Reshaping a nanobody against a SET domain-containing protein

The target is a SET domain-containing protein: MYRPLPDGLTIKESNVQGLGLFATKDFDADIVLGIVHIQNKNFPHGYIRTALGAFYNHSEDPNCVNVKGFWHQLPVCYLKTIRTIKAGEELTAKYTLYKDFKE

The starting nanobody, numbered sequentially along its chain, is: QWQLVESGGGLVQAGGSLRLSCTASGFTFSDYDMGWYRQTAGNEREWVALINTLGIPLYADSVKGRFTISRDNAKNTVYLQMNSLKPEDTAVYYCTAFRYDEPRYLLTTYWGQGTPVTVSS

This is the structural model for those sequences.
């Protein structure tokens, strides 16, 4: 069965919590790994969560960051590396909890 | 060398208004999405408003209806009109410019030095 994660990423059991997102190759800093959600007011929560957005874990010392932006005309949130990532590392971001941070 | 210079910050009473400006140089302004973030002491920067290269805006829920972002490509300037200001809007406001190079997966991001805004009750 096809599974649409970006190249160089996989899902494994996490040392942090449940399942987590992991690098299978090296990444430089400032690399966009993919879109984690697409803002769309026609959806119940105001956004569409991508497969990538469902699997990364929160950390207070993350190696990635969420960045609001645009993909063409679509308002999106990216997951972006903030430092060099080695293959085998878990990818995490600090989630901003100013509103409905629910799983 | 690129530069982003914010202005228009200051002290204002609750219910008042301020207009922030950010003038860009050293890159092709019309190719970049622009935006405003803000930061209080001890906290991460939070996005406030973004505007894409076509002039389509995006607002955080906390400012929607009160703030308006706009851009003037002829002046290389992005603006944030802040109305109905509340004490919780007190922060350092940062201008940002960003461009996603999709083939290279690279998000180029530039930040200004910040302009402080204080809203007193």
């Amino acid at each position: 069965m096809y599974r649409p994660l970006p190249d160089g990423l996989t899902i494994k059991e996490s040392n942090v919590q449940g399942l987590g997102l992991f690098a299978t190759k090296d990444f430089d800093a400032d690399i966009v790994l993919g879109i984690v959600h697409i803002q769309n007011k026609n959806f119940p929560h105001g956004y569409i969560r991508t497969a990538l957005g469902a699997f990364y874990n929160h950390s207070e010392d993350p190696n990635c960051v969420n960045v609001k932006g645009f993909w063409h005309q679509l308002p999106v949130c990216y997951l972006k590396t903030i430092r060099t990532i080695k293959a085998g590392e878990e990818l995490t971001a600090k989630y901003t909890l100013y509103k409905d941070f629910k799983e | 060398q690129w530069q982003l210079v914010e202005s228009g910050g200051g002290l204002v009473q609750a219910g008042g208004s301020l207009r922030l400006s950010c003038t860009a140089s050293g890159f092709t302004f019309s190719d970049y999405d622009m935006g405003w973030y803000r930061q209080t002491a001890g906290n991460e920067r939070e996005w406030v408003a973004l505007i894409n290269t076509l002039g389509i805006p995006l607002y955080a829920d906390s400012v929607k209806g009160r703030f308006t972002i706009s851009r003037d490509n002829a002046k290389n300037t992005v603006y944030l009109q802040m109305n109905s200001l509340k004490p919780e809007d007190t922060a350092v406001y940062y201008c940002t410019a960003f461009r996603y190079d999709e083939p290279r997966y690279l998000l180029t991001t530039y930040w200004g030095q910040g302009t402080p805004v204080t809203v007193s009750s």

Every structure and binding outcome here is a computed prediction, with no experimental measurement behind it.

The first round makes the swap I51W in the binder's CDR2, where the isoleucine only grazes target F70. Given this swap, the binder is predicted to bind far worse than the starting design. The variant cannot be placed on the target with confidence, so its contacts offer no explanation, though tryptophan may simply be too bulky here. The starting design remains the parent, the best version so far and the base for the next swap.

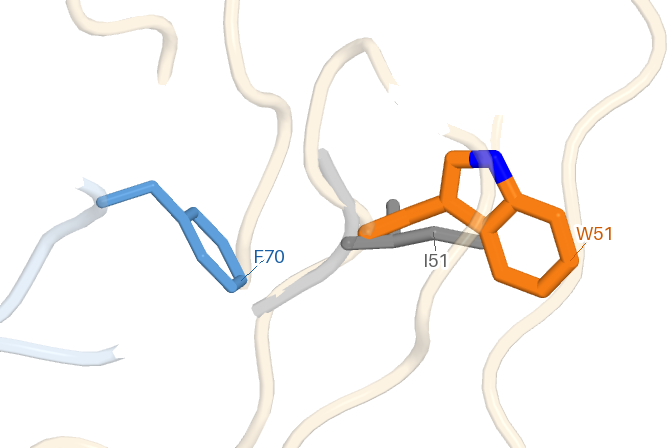
I51W laid onto the parent's pose near target F70, with the old side chain in gray, the new one in orange and target residues in blue. Here and below, any dashes link polar atoms that lie close in one sampled model; only those that persist from model to model count as bonds in the text.

Round two tries E102V in CDR3, where the glutamate lies against target W71 and hydrogen bonds to it. The predicted binding call is a loss. No reliable pose emerges, but a valine side chain cannot form that hydrogen bond, which may account for the drop.

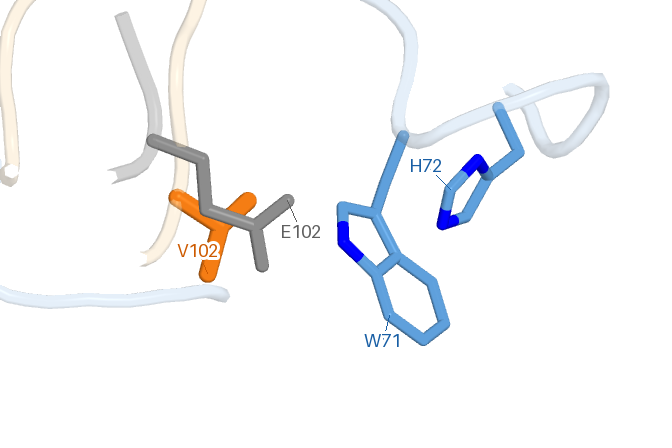
E102V beside target W71 and H72.

Round three brings D33I to CDR1, replacing an aspartate that rests against target F70. With this swap, the binder is expected to bind less tightly. A greasy side chain might seem a natural partner for phenylalanine, and with the variant's placement uncertain, the cause stays open.

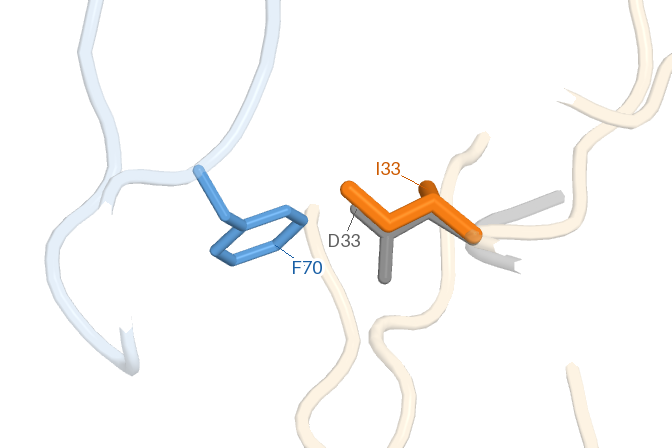
D33I next to target F70.

Round four tests L58W in CDR2, where the leucine touches target F70 and P75. In this model, the swap appears to leave the binder better at binding the target. Tryptophan keeps both contacts and also reaches target Q39, K68 and V76. Its broad double ring probably covers a stretch of strand surface that leucine cannot span. Although binder Y100 loses touch with target W71, L58W becomes part of the parent.

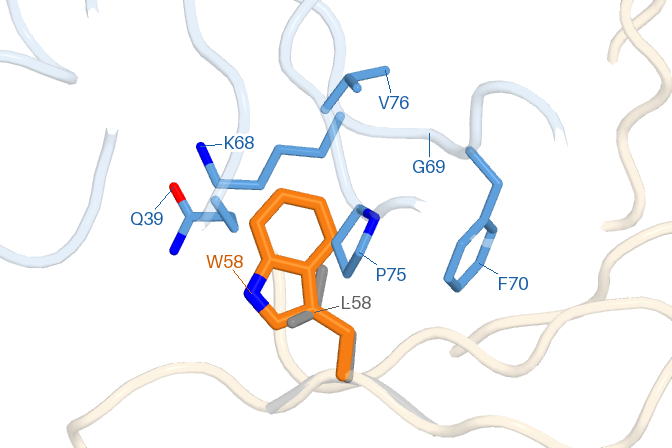
L58W among target Q39, K68, F70, P75 and V76.

Round five makes Y105R in CDR3, where the tyrosine shares a backbone-to-backbone hydrogen bond with target V32. With arginine there, the binder is predicted to bind better. The backbone bond survives, and the new side chain settles against target I31. That added packing seems to outweigh having a positive charge close to target K25. The parent now carries L58W/Y105R.

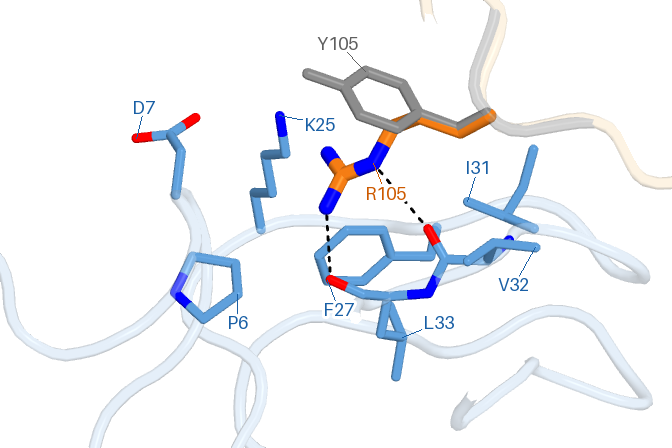
Y105R with nearby target residues, including K25, I31 and V32.

Round six tries R105S, replacing the arginine that lies along target I31 and bonds to the backbone of target V32. The computed call is a large loss, and the variant has no dependable pose. Serine offers the same backbone, but it is probably too short to supply the packing that helps hold this part of the loop in place.

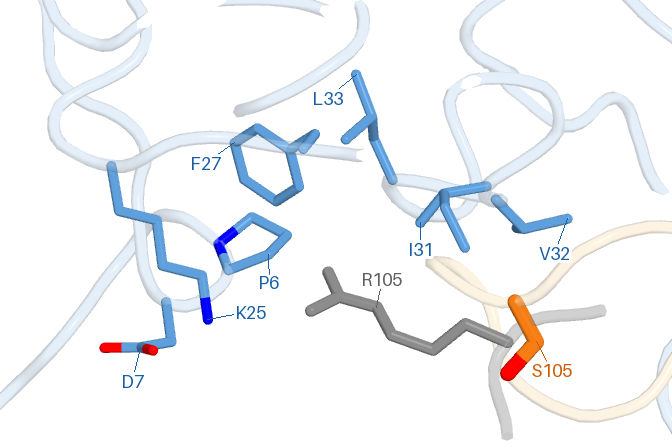
R105S laid onto the parent's pose near target K25, I31 and V32.

Round seven puts L50W into CDR2, where the leucine sits against target K68 and F70. The binder is expected to bind far less tightly. Tryptophan touches the same two residues, and binder Y100 and L107 pick up target W71 and Y78 respectively, but binder W58 loses target V76. The larger ring may crowd a patch that position 50 shares with W58. Added contacts need not mean a better fit.

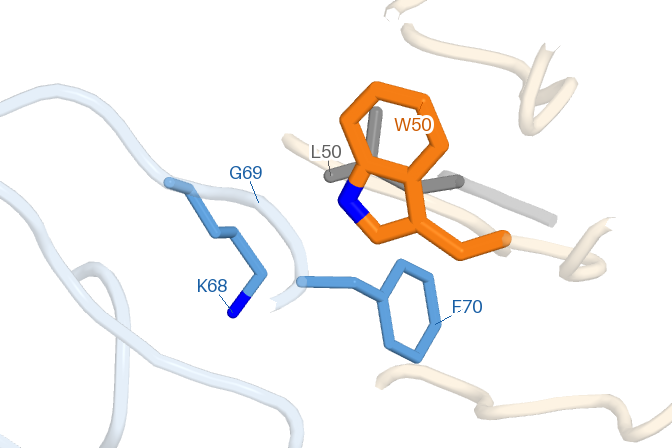
L50W against target K68, G69 and F70.

Round eight tests W58H, where the parent's tryptophan spans target Q39, K68, F70, P75 and V76. In this model, the swap appears to leave the binder worse at binding. Histidine holds on to only Q39 and P75 of that patch, suggesting that its smaller, more polar ring covers too little surface.

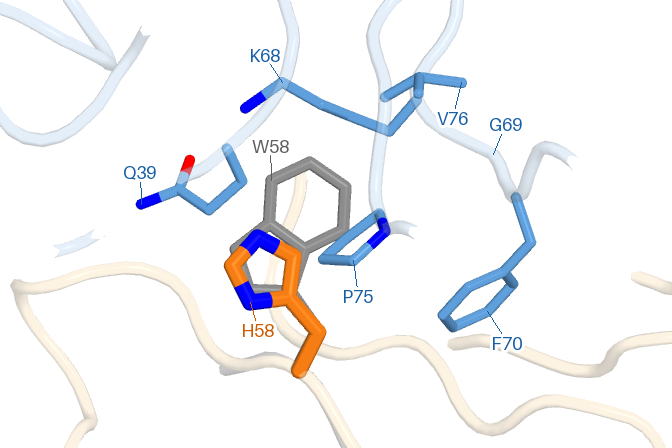
W58H among target Q39, K68, F70, P75 and V76.

Round nine makes W58Y, offering another aromatic to the surface that tryptophan covers, from target Q39 across to V76. Given tyrosine, the binder is predicted to bind worse. The new ring meets just target F70 and P75, as leucine did, and binder I56 comes away from target Q73. Being aromatic is apparently not enough without tryptophan's reach, so W58 stays.

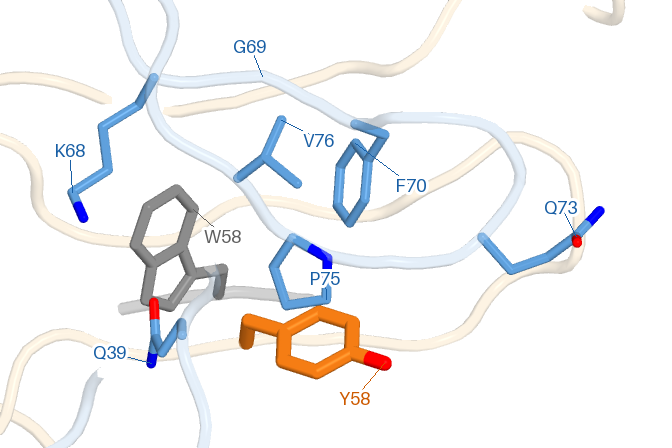
W58Y with target Q39, K68, F70, Q73, P75 and V76.

Round ten tries N52V in CDR2, where the asparagine leans on target F70. The predicted call is a large loss. There is no trustworthy pose to interpret, but branched, nonpolar valine may fit poorly in a spot suited to a slim polar amide.

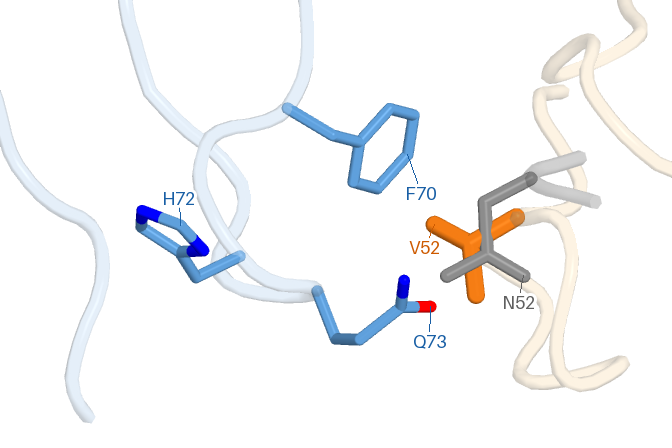
N52V near target F70, H72 and Q73.

Round eleven reverses a charge with R105E. The arginine contacts target I31, pairs backbones with target V32 and sits near the like charge of target K25. With glutamate, the binder is expected to bind far less tightly, and it cannot be placed reliably. Attraction to K25 alone would suggest the opposite result. Glutamate may pack less well against I31 or be repelled by nearby target D7, but both ideas are conjecture.

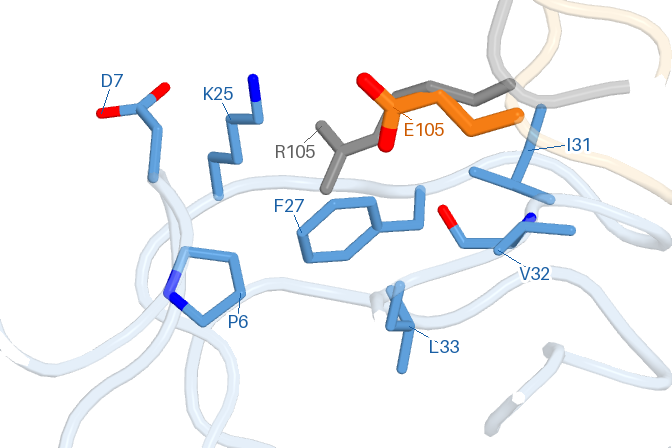
R105E laid onto the parent's pose near target D7, K25, I31 and V32.

Round twelve makes L106D in CDR3, where the leucine only brushes target D30 and I31. In this model, the binder appears far worse at binding. Aspartate finds no lasting contact, the pose shifts, and binder R105 loses both its packing with target I31 and its backbone bond to target V32. Repulsion from target D30 could be dislodging the loop, or the leucine may have been supporting its shape.

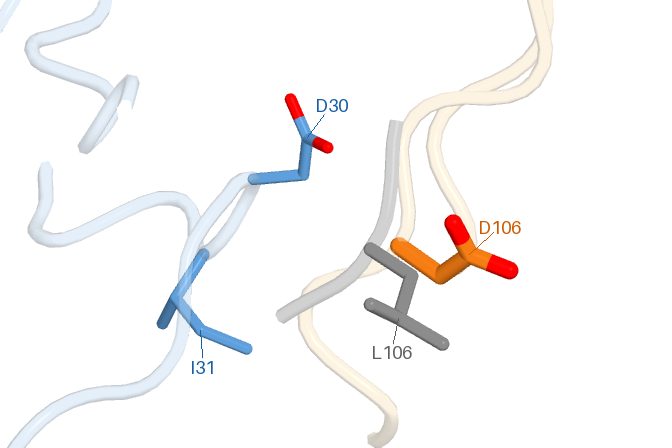
L106D beside target D30 and I31.

Round thirteen tests L50Y, again replacing the leucine that meets target K68 and F70. With this swap, the binder is predicted to bind far worse. Tyrosine keeps only F70, while binder W58 loses target Q39 and K68, and binder I56 loses target Q73. Both large aromatics tried at position 50 disturb W58, which points to a shortage of room.

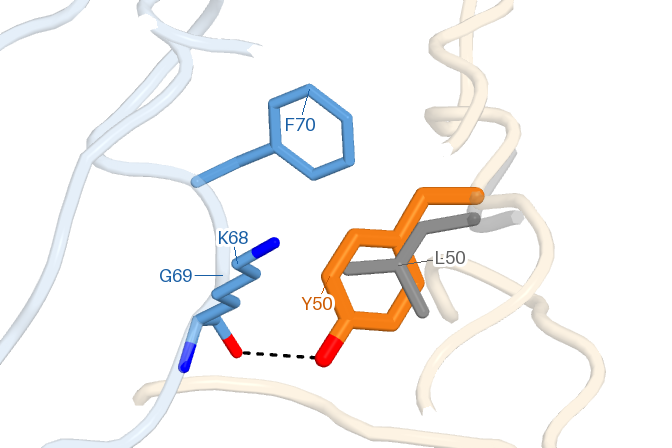
L50Y against target K68, G69 and F70.

Round fourteen repeats D33I, now on the L58W/Y105R parent, whose aspartate still touches target F70. The computed call is a loss. Isoleucine keeps that contact and binder L107 gains target V32, but binder F98 parts from target F70. The branched side chain may be getting in the way of a useful pairing between the two rings.

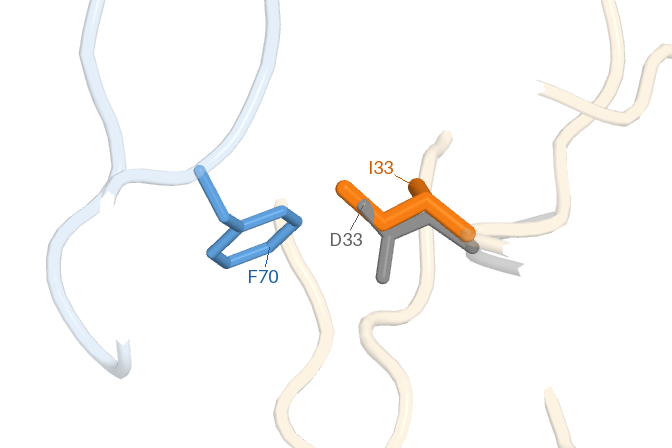
D33I in the L58W/Y105R background, next to target F70.

Round fifteen tries R104D in CDR3, where the arginine makes only glancing contact with target I31. The binder is expected to bind less tightly. Aspartate has no stable partner on the target, and the changes show up elsewhere: binder L50 gains target G69, but binder F98 loses target G69 and F70, and binder W58 loses F70 too. The arginine may help shape CDR3 so that other residues seat properly.

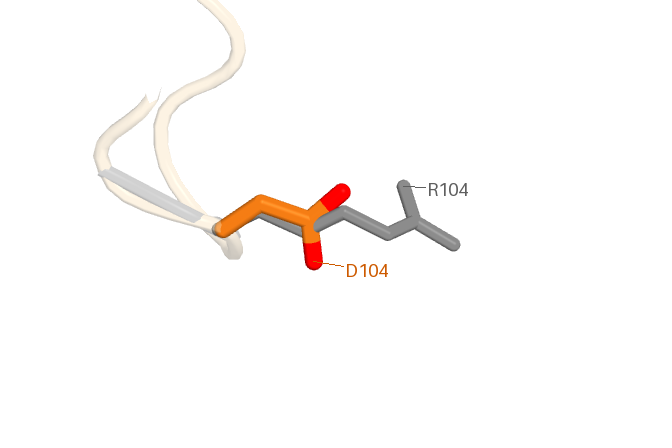
R104D, with no target residue close enough to be drawn.

Round sixteen makes I56G in CDR2, removing a side chain that rests on target Q73. In this model, the swap appears to leave the binder better at binding. Glycine itself merely skims target F70, but binder N52 now lies against target Q73 and hydrogen bonds to both its side chain and its backbone. Binder R105 is also no longer close to target K25. Removing the isoleucine probably clears the way for a better polar fit, and the parent becomes I56G/L58W/Y105R.

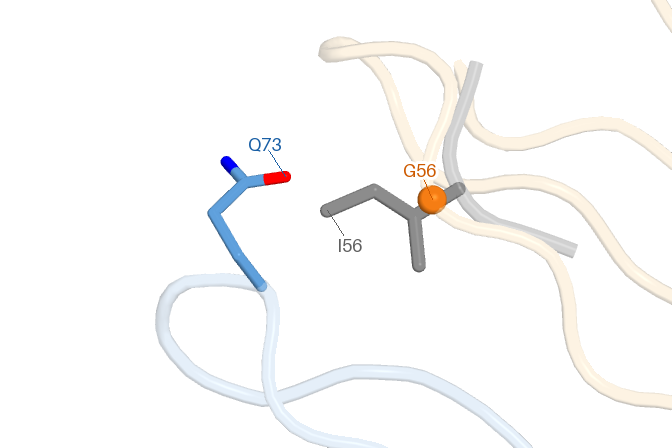
I56G beside target Q73.

Round seventeen tests G56A, adding a methyl group where glycine hardly reaches target F70. Given alanine, the binder is predicted to bind about as well as before. Contact with F70 stays faint, and binder N52 keeps its hydrogen bonds to target Q73 while losing its packing there. Binder W58 loses target F70, and binder Y100 regains target W71. Small size seems to matter more here than glycine's flexibility. The parent keeps G56.

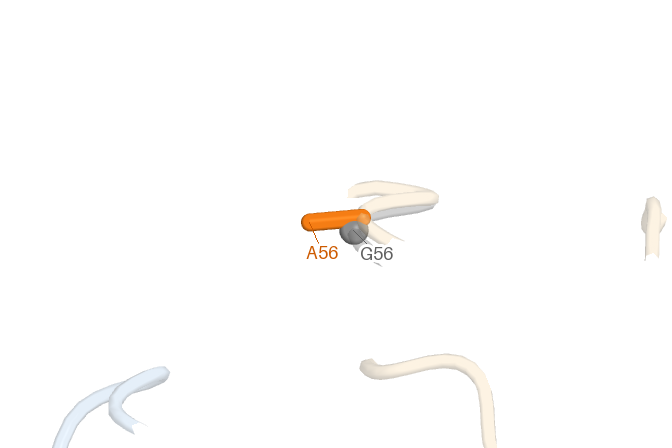
G56A, with no target residue near enough to show.

Round eighteen tries L54Q in CDR2, where the leucine touches target Q73. The predicted call is essentially no change. Glutamine keeps the contact and adds a hydrogen bond from its own backbone to Q73. That bond may do little more than replace one with water, and the parent keeps L54.

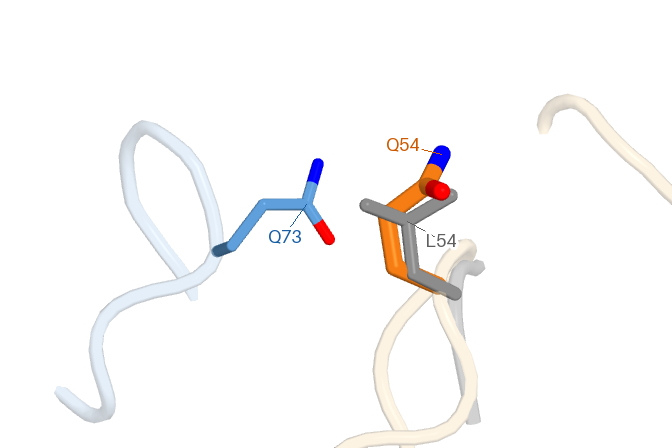
L54Q beside target Q73.

The best design overall is I56G/L58W/Y105R, predicted to bind far better than the start and modelled with a confident interface: QWQLVESGGGLVQAGGSLRLSCTASGFTFSDYDMGWYRQTAGNEREWVALINTLGGPWYADSVKGRFTISRDNAKNTVYLQMNSLKPEDTAVYYCTAFRYDEPRRLLTTYWGQGTPVTVSS

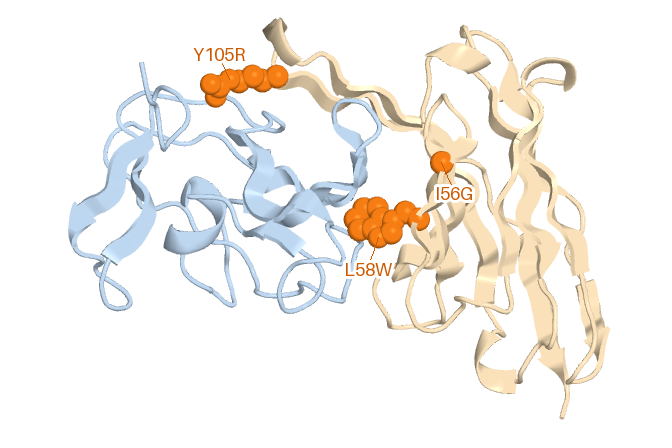
The whole final complex, with the target in pale blue, the binder in pale orange and the changes I56G/L58W/Y105R as orange spheres.

The predictions favor a binder that surrounds target F70 and covers the neighboring strands, using binder D33, L50, N52, W58 and F98, with framework W47 alongside at target K68 and D100. Position 58 does best with tryptophan's broad ring, ahead of leucine, histidine and tyrosine. Position 50 prefers compact leucine, and position 33 prefers aspartate to isoleucine. At the target's W71 to Q73 stretch, the predictions favor polar partners: binder E102 hydrogen bonds to W71, and binder N52 and T53 to Q73. Glycine or alanine at binder position 56 appears to leave room for the N52 bonds, while position 54 accepts leucine or glutamine.

CDR3 supplies a further hold, with binder Y100 on target V32 and Y78, binder L107 on target V67, and binder R105 laying its long side chain along target I31 while its backbone pairs with V32. The predictions argue against large aromatics at binder positions 50 and 51, valine at 52 or 102, serine at 105, and acidic residues anywhere from 104 to 106. They also favor keeping binder I51, R104 and L106, which scarcely touch the target yet were each costly to replace in the swaps tried.